A glutamate on one helix of the PadR family transcriptional regulator from Acetobacter marks this site, hydrogen bonding to the backbone of a nanobody's CDR2 loop. Nearby, the target's strands and loops offer tyrosines, a proline and charged side chains. All structures and outcomes here are computed, and none is confirmed by experiment.

Target sequence: MAEPNLVQFRKGVLELCVLALLEHADAYGYEIANRLADAIDMGEGTIYPLMRRMQKEKVVVTYLVESPSGPPRKYYRLTEEGRQNLSRQKAAWTGFTRAVNAVLDAGQDGTS

Starting nanobody: QVQLVESGGGLVQAGGSLRLSCVVSGSVSTIIVTGWYRQAPGKQRELVAAIFGLGTIDYVDSVKGRFTISKDNAKKTVYLQMNSLKPEDTADYFCNLLLRGPRPYDVWGQGTQVTVSS

This is the structural model for those sequences.
């Protein structure tokens, strides 16, 4: 298992990242995938299955938007359930990261 | 009510440049897409440039490298810089916003004519 810890951390936050991108804007799948590939190095092969699951779970809805090139683009929008899910996940992330950092810092040398 | 007012059109020789402006006024809900369309006489209206939800920009192939869409949120203005103009760019140009609402809906400007002479 090469680089297993980083892959697992990324997978654990991927849905939170998608929800956060959609909080302030509706967007199409490639745009979401590209933004997350840049930010956390996760590609389309991971993002699109997640988006499909989020749609099935009614966390997002989709609609088509005209494109100047190529076929219409599938846009994603948070539902009200999706917005509440984002709020819960943000709170959980904040609490989790604070707890983990406290444990990590407790083991460190205080000389620096 | 949202209103869009275009300006900057006119007559220009081939190879020339024009900058179209679109001033947005009124109470604007969340913008899904900001776009410029054009329509030549007897032709279907076509989307030539768009800014999408996370800021991605795309163009119809015939204007790539020549046209640039941009916006200034402080001035509530959308621009289309058109360089290296060709006679086939002659058309009415329309500013468009796709707004969120309960269902997505379009708002259109009145249009501004661009005529490119050979």
């Amino acid at each position: 298992m090469a680089e297993p810890n980083l892959v697992q951390f990324r997978k654990g936050v991927l849905e939170l990242c998608v929800l956060a991108l959609l909080e302030h804007a509706d967007a199409y799948g490639y745009e979401i995938a590209n933004r997350l590939a840049d930010a956390i190095d996760m590609g389309e092969g991971t993002i699109y299955p997640l988006m499909r699951r989020m749609q099935k779970e009614k966390v997002v809805v989709t609609y088509l938007v005209e494109s100047p090139s190529g076929p219409p683009r599938k846009y994603y929008r948070l539902t009200e359930e999706g917005r509440q899910n984002l709020s819960r996940q943000k709170a959980a992330w904040t609490g989790f990261t604070r707890a983990v950092n406290a444990v990590l810092d407790a083991g460190q040398d205080g000389t620096s | 009510q949202v209103q869009l007012v275009e300006s900057g059109g006119g007559l220009v020789q081939a190879g020339g440049s024009l900058r179209l402006s679109c001033v947005v006024s009124g109470s604007v809900s969340t913008i899904i897409v900001t776009g410029w369309y054009r329509q030549a006489p007897g032709k279907q209206r076509e989307l030539v440039a768009a800014i999408f939800g996370l800021g991605t920009i795309d163009y119809v192939d015939s204007v790539k490298g020549r046209f640039t869409i941009s916006k200034d949120n402080a001035k509530k203005t959308v621009y289309l810089q058109m360089n290296s103009l060709k006679p086939e760019d002659t058309a009415d140009y329309f500013c468009n916003l796709l707004l969120r609402g309960p269902r997505p809906y379009d708002v259109w400007g009145q249009g501004t004519q661009v005529t490119v002479s050979s």

Numbering is sequential along each chain, with no antibody scheme. Each candidate is made from the parent sequence, the best design so far, and compared with it.

## Candidate 1

Is Phe52Leu with Asp58Thr an upgrade? No, a large predicted downgrade. In the parent's CDR2, Phe52 rests against target Tyr28, Pro68, Arg73 and Tyr75, while Asp58 forms a salt bridge with target Arg73 and a hydrogen bond to Ser69. The candidate cannot be placed reliably; losing the ring, the charge or both could be responsible.

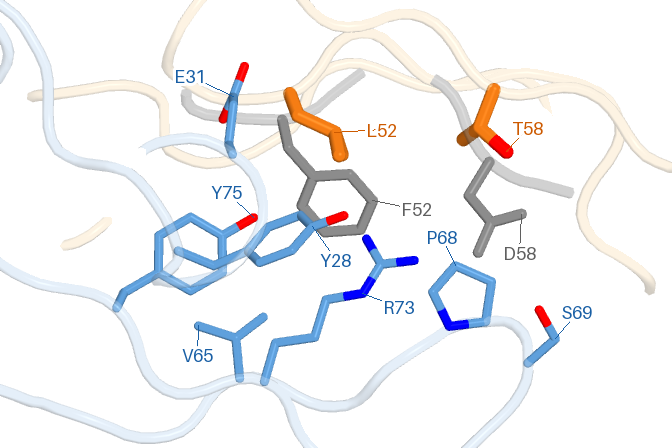
Phe52Leu and Asp58Thr near target Tyr28, Pro68 and Arg73, with old side chains gray, new ones orange and target residues blue. Only one of the repeated predictions is pictured each time, with dashes for its possible hydrogen bonds; the text follows the consensus of the predictions, so the two can differ.

## Candidate 2

Where does Asp58Ser with Pro102Asn stand against the parent sequence? Far behind in predicted binding, with no dependable pose. Serine cannot replace the salt bridge to target Arg73. That seems the likelier cause, since CDR3's Pro102 only grazes target Arg77, but the swaps are not separated.

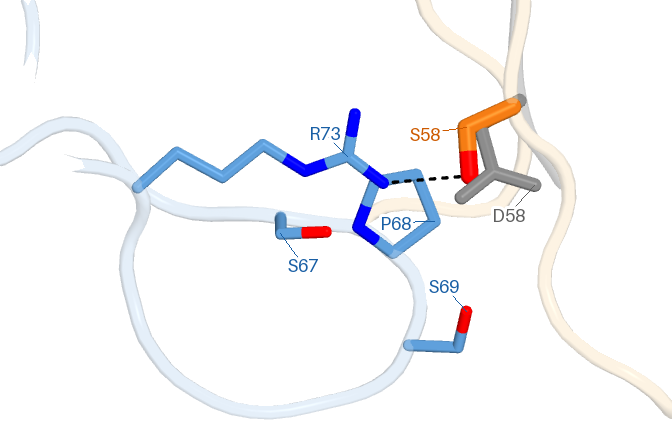
Asp58Ser beside target Pro68, Ser69 and Arg73.

## Candidate 3

Does Ile32Val with Arg103Glu raise, lower or preserve binding? It raises predicted binding. In CDR1, the smaller valine keeps isoleucine's packing against target Tyr63 and Tyr75. CDR3 position 103 makes no lasting contact either way, though its neighbour Pro102 gains a backbone hydrogen bond to target Arg77. Neither swap can be credited alone, and both carry forward.

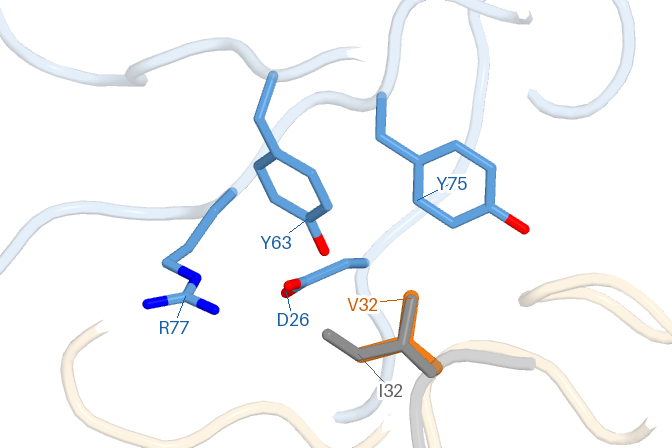
Ile32Val beside target Tyr63 and Tyr75.

## Candidate 4

Does Thr30Ile with Val33Phe help or hurt? It hurts predicted binding badly. Both CDR1 positions merely brush the target before and after. Between them, however, Val32 leaves target Tyr63 and Tyr75 for Asp26, suggesting that the added bulk unsettles the loop in this background.

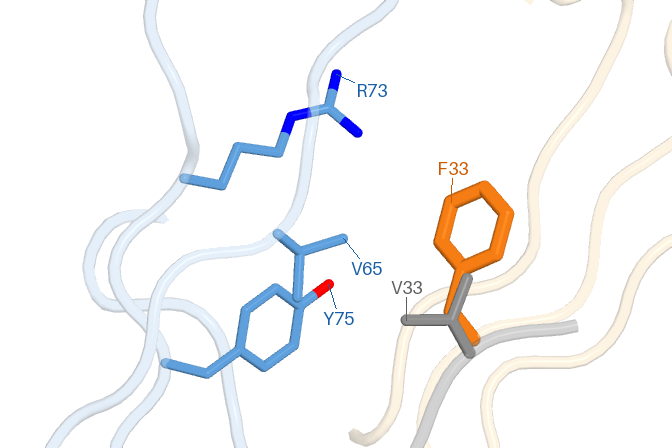
Val33Phe near target Val65 and Tyr75.

## Candidate 5

What is the predicted effect of Leu54Gln with Leu98Asn? Strongly negative. CDR2's Leu54 nestles among target Ala27, Glu31, Ile32 and Arg35, and CDR3's Leu98 meets target Val65. Polar amides probably suit these nonpolar contacts poorly, though no trustworthy pose emerges to show it.

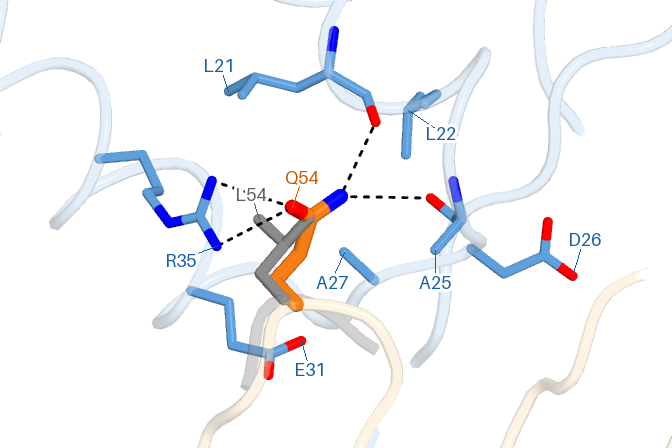
Leu54Gln near target Ala27, Glu31 and Arg35.

## Candidate 6

Is Thr30Ile with Asp106His an upgrade? Yes, a predicted upgrade, and both swaps join the parent sequence. Position 30 loses its faint touch on target His24, and CDR3 position 106 has no stable contact before or after. Elsewhere, binder Val32 gains a backbone hydrogen bond to target Tyr75 and binder Ala50 meets target Pro68, while Arg100 and Pro102 in CDR3 lose backbone bonds to target Arg77. These mixed changes leave the benefit unexplained.

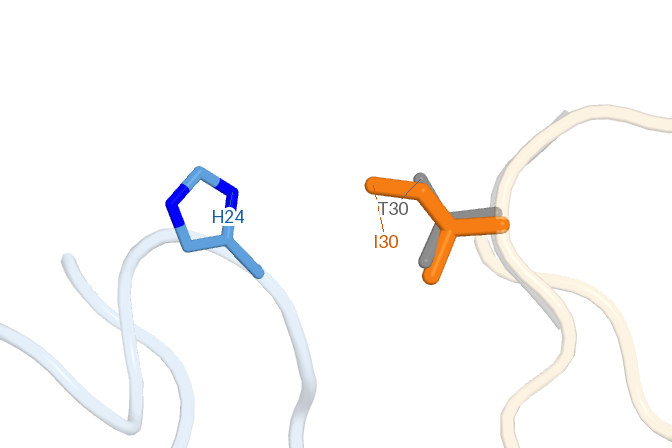
Thr30Ile near target His24.

## Candidate 7

Where does Val33Phe alone stand against the parent sequence? Ahead in predicted binding, so it carries forward. Valine scarcely reaches target Val65, whereas the larger ring packs against it, a plausible hydrophobic gain. Binder Ile30 also settles against target His24. This sequence differs from candidate 4 only by Asp106His, so a swap's value can depend on a residue with no direct contact.

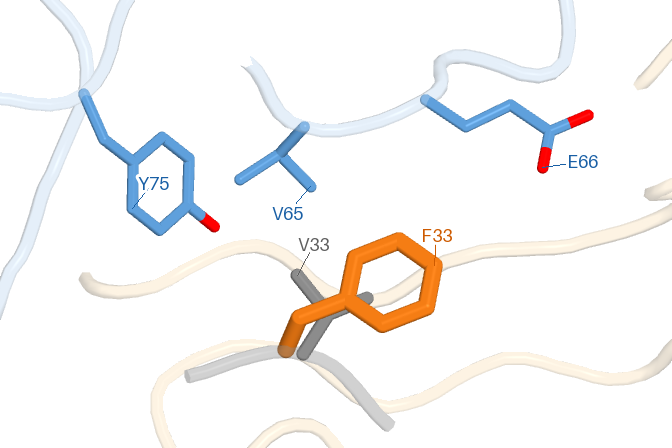
Val33Phe beside target Val65, Glu66 and Tyr75.

## Candidate 8

Does Val32Ser raise, lower or preserve binding? It roughly preserves predicted binding. Serine gives up packing on target Tyr75, keeps the backbone bond to it, and adds a hydrogen bond to the backbone of target Asp26. The trade appears even, and the parent sequence keeps valine.

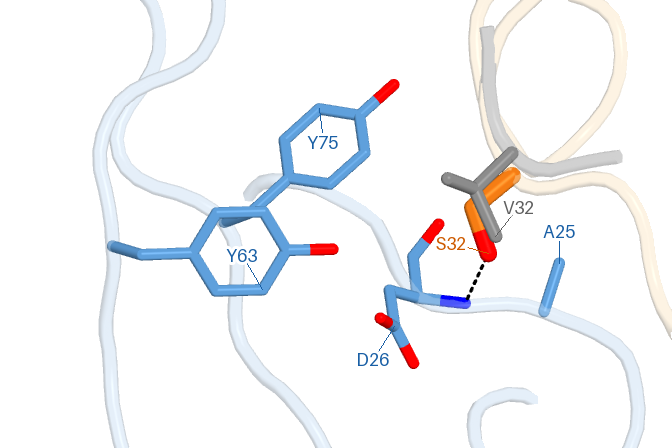
Val32Ser beside target Asp26 and Tyr75.

## Candidate 9

Does Leu54Phe with Thr56Gly help or hurt? The pair is predicted to hurt greatly. Phenylalanine reaches target Leu21 and Ala25, but position 54 loses its backbone bonds to target Glu31 and Arg35. Glycine also gives up threonine's hydrogen bonds to Glu31. The new packing apparently cannot repay the damage to CDR2's polar network.

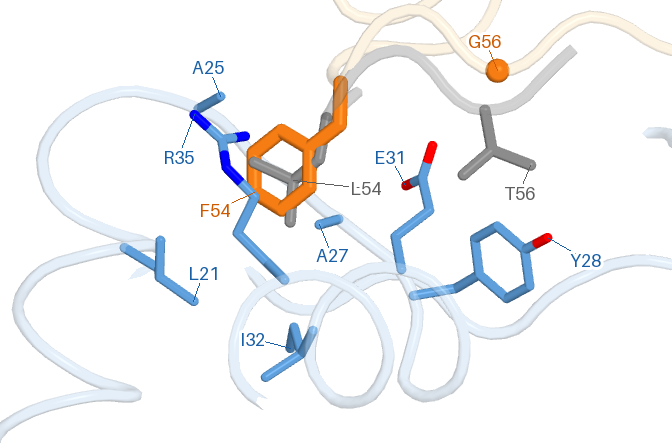
Leu54Phe and Thr56Gly near target Leu21, Glu31 and Arg35.

## Candidate 10

What is the effect of Gly55His on predicted binding? Sharply negative. Glycine's backbone bonds to target Glu31, while histidine holds no lasting contact. Binder Gly53 also loses its bonds to target Glu31 and Tyr75. This turn may need a backbone shape that glycine adopts most easily.

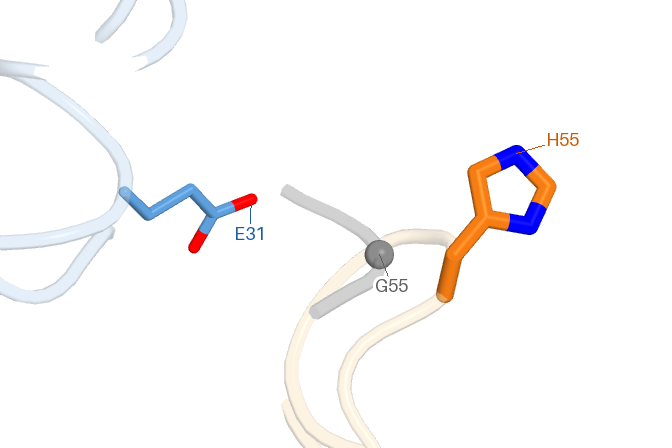
Gly55His near target Glu31.

## Candidate 11

Is Gly53Lys with Pro104Ile an upgrade? No, a steep computed downgrade. Lysine lies against target Ala25 but lacks glycine's backbone bonds to target Glu31 and Tyr75. In CDR3, isoleucine keeps proline's contact with target Tyr63, so suspicion falls mainly on position 53.

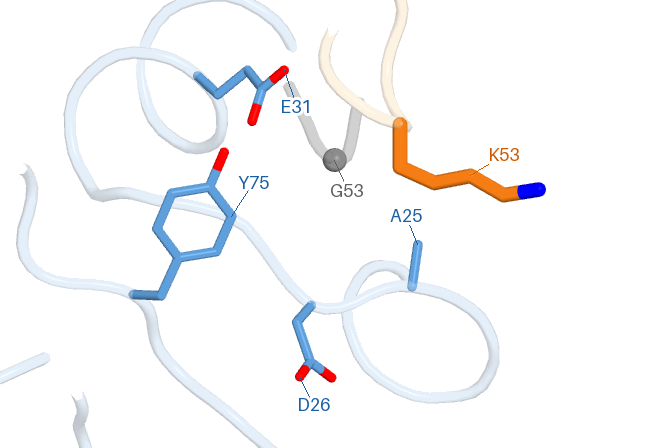
Gly53Lys near target Ala25, Glu31 and Tyr75.

## Candidate 12

Where does Phe52Leu with Leu98Ile stand against the parent sequence? Far behind, as modelled. Leu52 packs only against target Glu31, abandoning the ring's seat among Tyr28, Pro68 and Tyr75. The nanobody shifts, and its framework Tyr37 loses a hydrogen bond to target Glu66. Ile98 still meets target Val65, making the missing ring the likelier cause.

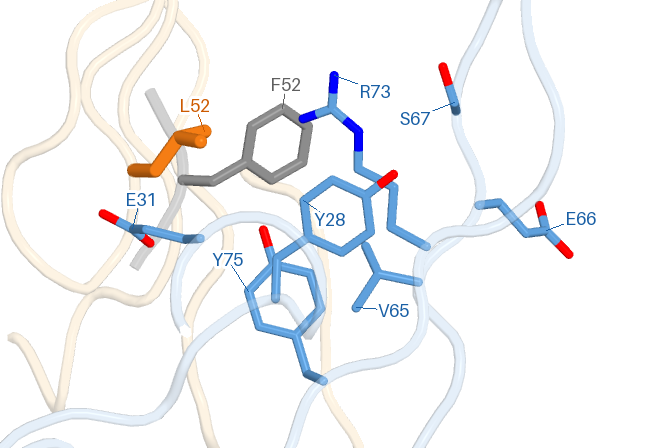
Phe52Leu near target Tyr28, Glu31 and Tyr75.

## Candidate 13

Does Gly53Asn with Gly101Ser raise, lower or preserve binding? It lowers predicted binding greatly. Asparagine bonds to the backbone of target Asp26, but glycine's bond to target Glu31 disappears, and binder Leu54 lets go of target Ile32 and Arg35. In CDR3, serine loses glycine's backbone bond to target Arg77. Either loop may lack room for a side chain.

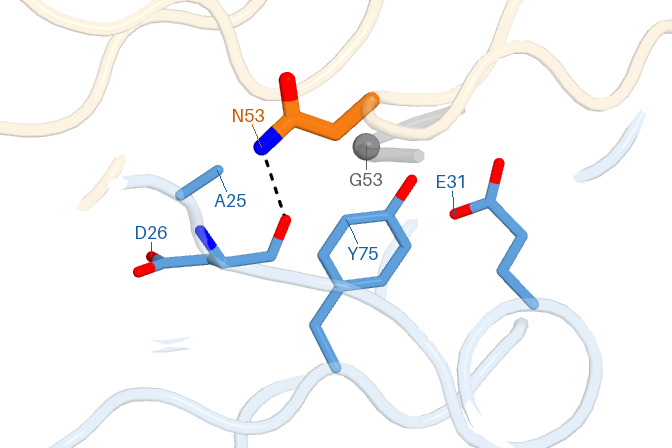
Gly53Asn near target Asp26, Glu31 and Tyr75.

## Candidate 14

Does Arg100Tyr with Pro102Gln help or hurt? It hurts severely in the prediction. Despite nearby positive charges, binder Arg100 forms a salt bridge with target Asp26 and bonds to the backbone of target Leu22 and Glu23. Tyrosine instead leans on target Tyr63 and Arg77, glutamine loses proline's backbone bond to Arg77, and the pose moves. Packing seems a poor substitute for these polar anchors.

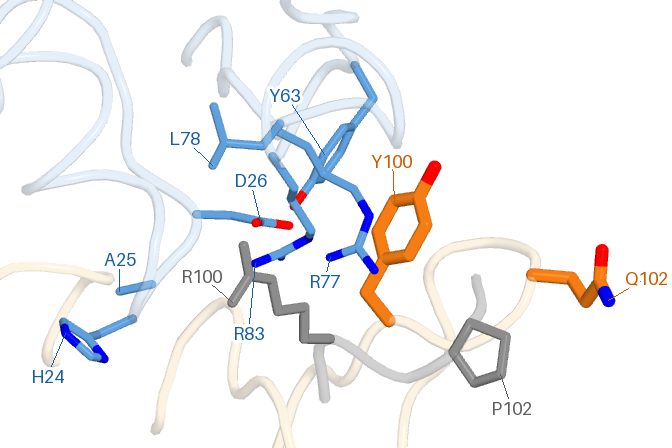
Arg100Tyr and Pro102Gln near target Asp26, Tyr63 and Arg77.

## Candidate 15

What is the expected effect of Phe33Tyr with Leu54Thr? Heavily negative. Tyrosine keeps the ring contact with target Val65. Threonine hydrogen bonds to target Glu31 but loses leucine's packing against target Ile32 and Arg35, perhaps because it is too short. CDR1 also sheds contacts, so either swap may contribute.

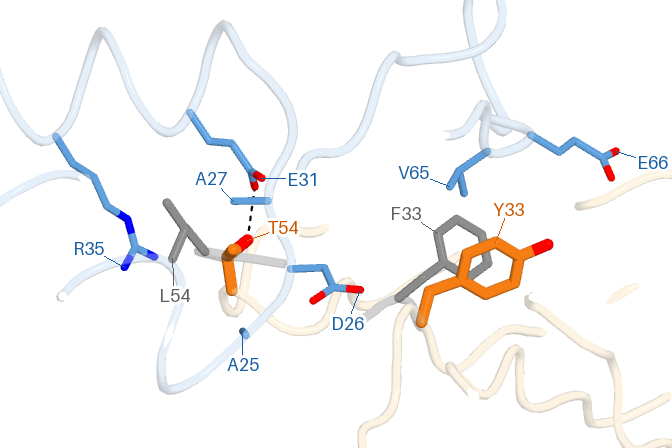
Leu54Thr and Phe33Tyr near target Glu31, Arg35 and Val65.

## Candidate 16

Is Phe52Ile with Pro102Val an upgrade? No, a major predicted downgrade, with no reliable placement. Branched isoleucine probably cannot copy the flat ring's fit against target Tyr28, Pro68 and Tyr75. Replacing Pro102, whose backbone bonds to target Arg77, may add to the cost.

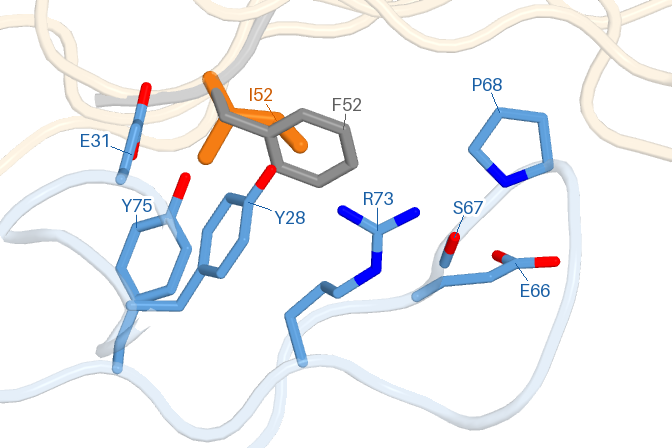
Phe52Ile laid onto the parent's pose, near target Tyr28, Pro68 and Tyr75.

## Candidate 17

Where does Leu54Arg stand against the parent sequence? Far behind in predicted binding, and its pose is uncertain. The swap puts a long, charged side chain where leucine packs against target Ala27 and Ile32. Burying that charge beside target Arg35 is a plausible penalty.

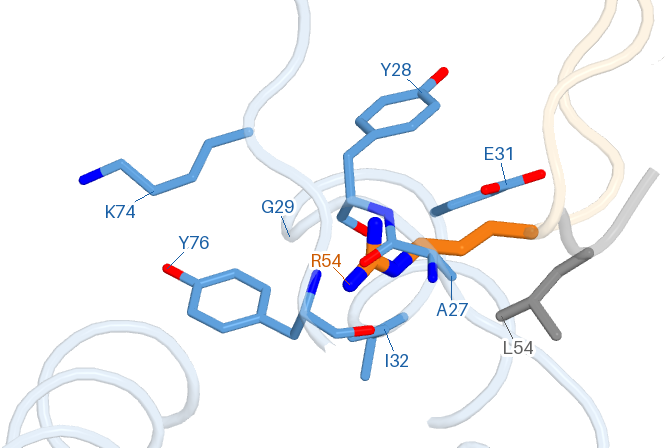
Leu54Arg laid onto the parent's pose, near target Ala27, Glu31 and Ile32.

## Candidate 18

Does Phe33Met with Leu54Ala raise, lower or preserve binding? It lowers computed binding sharply. Methionine still meets target Val65, although other CDR1 contacts lapse. Alanine only skims target Glu31, losing leucine's packing and backbone bonds, which probably accounts for much of the drop.

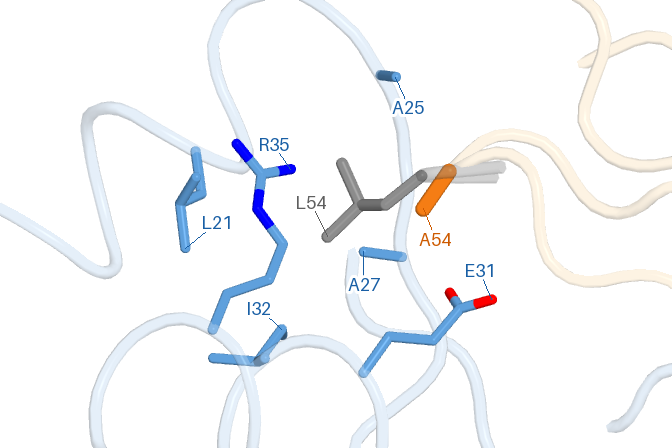
Leu54Ala near target Ala27, Glu31, Ile32 and Arg35.

## What the target wants

The best design is candidate 7, predicted to bind far better than the start. It carries Thr30Ile, Ile32Val, Val33Phe, Arg103Glu and Asp106His.

Final sequence: QVQLVESGGGLVQAGGSLRLSCVVSGSVSIIVFTGWYRQAPGKQRELVAAIFGLGTIDYVDSVKGRFTISKDNAKKTVYLQMNSLKPEDTADYFCNLLLRGPEPYHVWGQGTQVTVSS

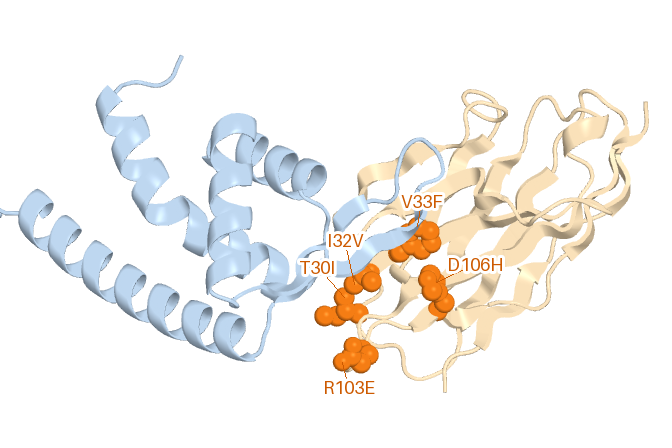
The final complex, with the target pale blue, the binder pale orange and side chains that differ from the start as orange spheres.

The predictions favor an intact CDR2: an aromatic ring at 52, a medium-sized hydrophobic leucine at 54, and glycines at 53 and 55, which join Thr56 in bonding to target Glu31. They also favor acidic Asp58 opposite target Arg73 and basic Arg100 opposite target Asp26. Among these positions, only 54 and 55 are tested by single swaps; the other preferences are inferred from pairs. Binder Tyr37 and Leu47 cover target Glu66, while nonpolar Leu98 and Pro104 meet target Val65 and Tyr63.

CDR1 allows more change. Valine and serine fare similarly at 32, and phenylalanine at 33 is favored against target Val65 with Ile30 and His106 in place. The predictions argue against replacing the ring at 52 with an aliphatic chain, giving the CDR2 glycines side chains, removing either salt bridge, or making position 54 smaller, bulkier, polar or charged.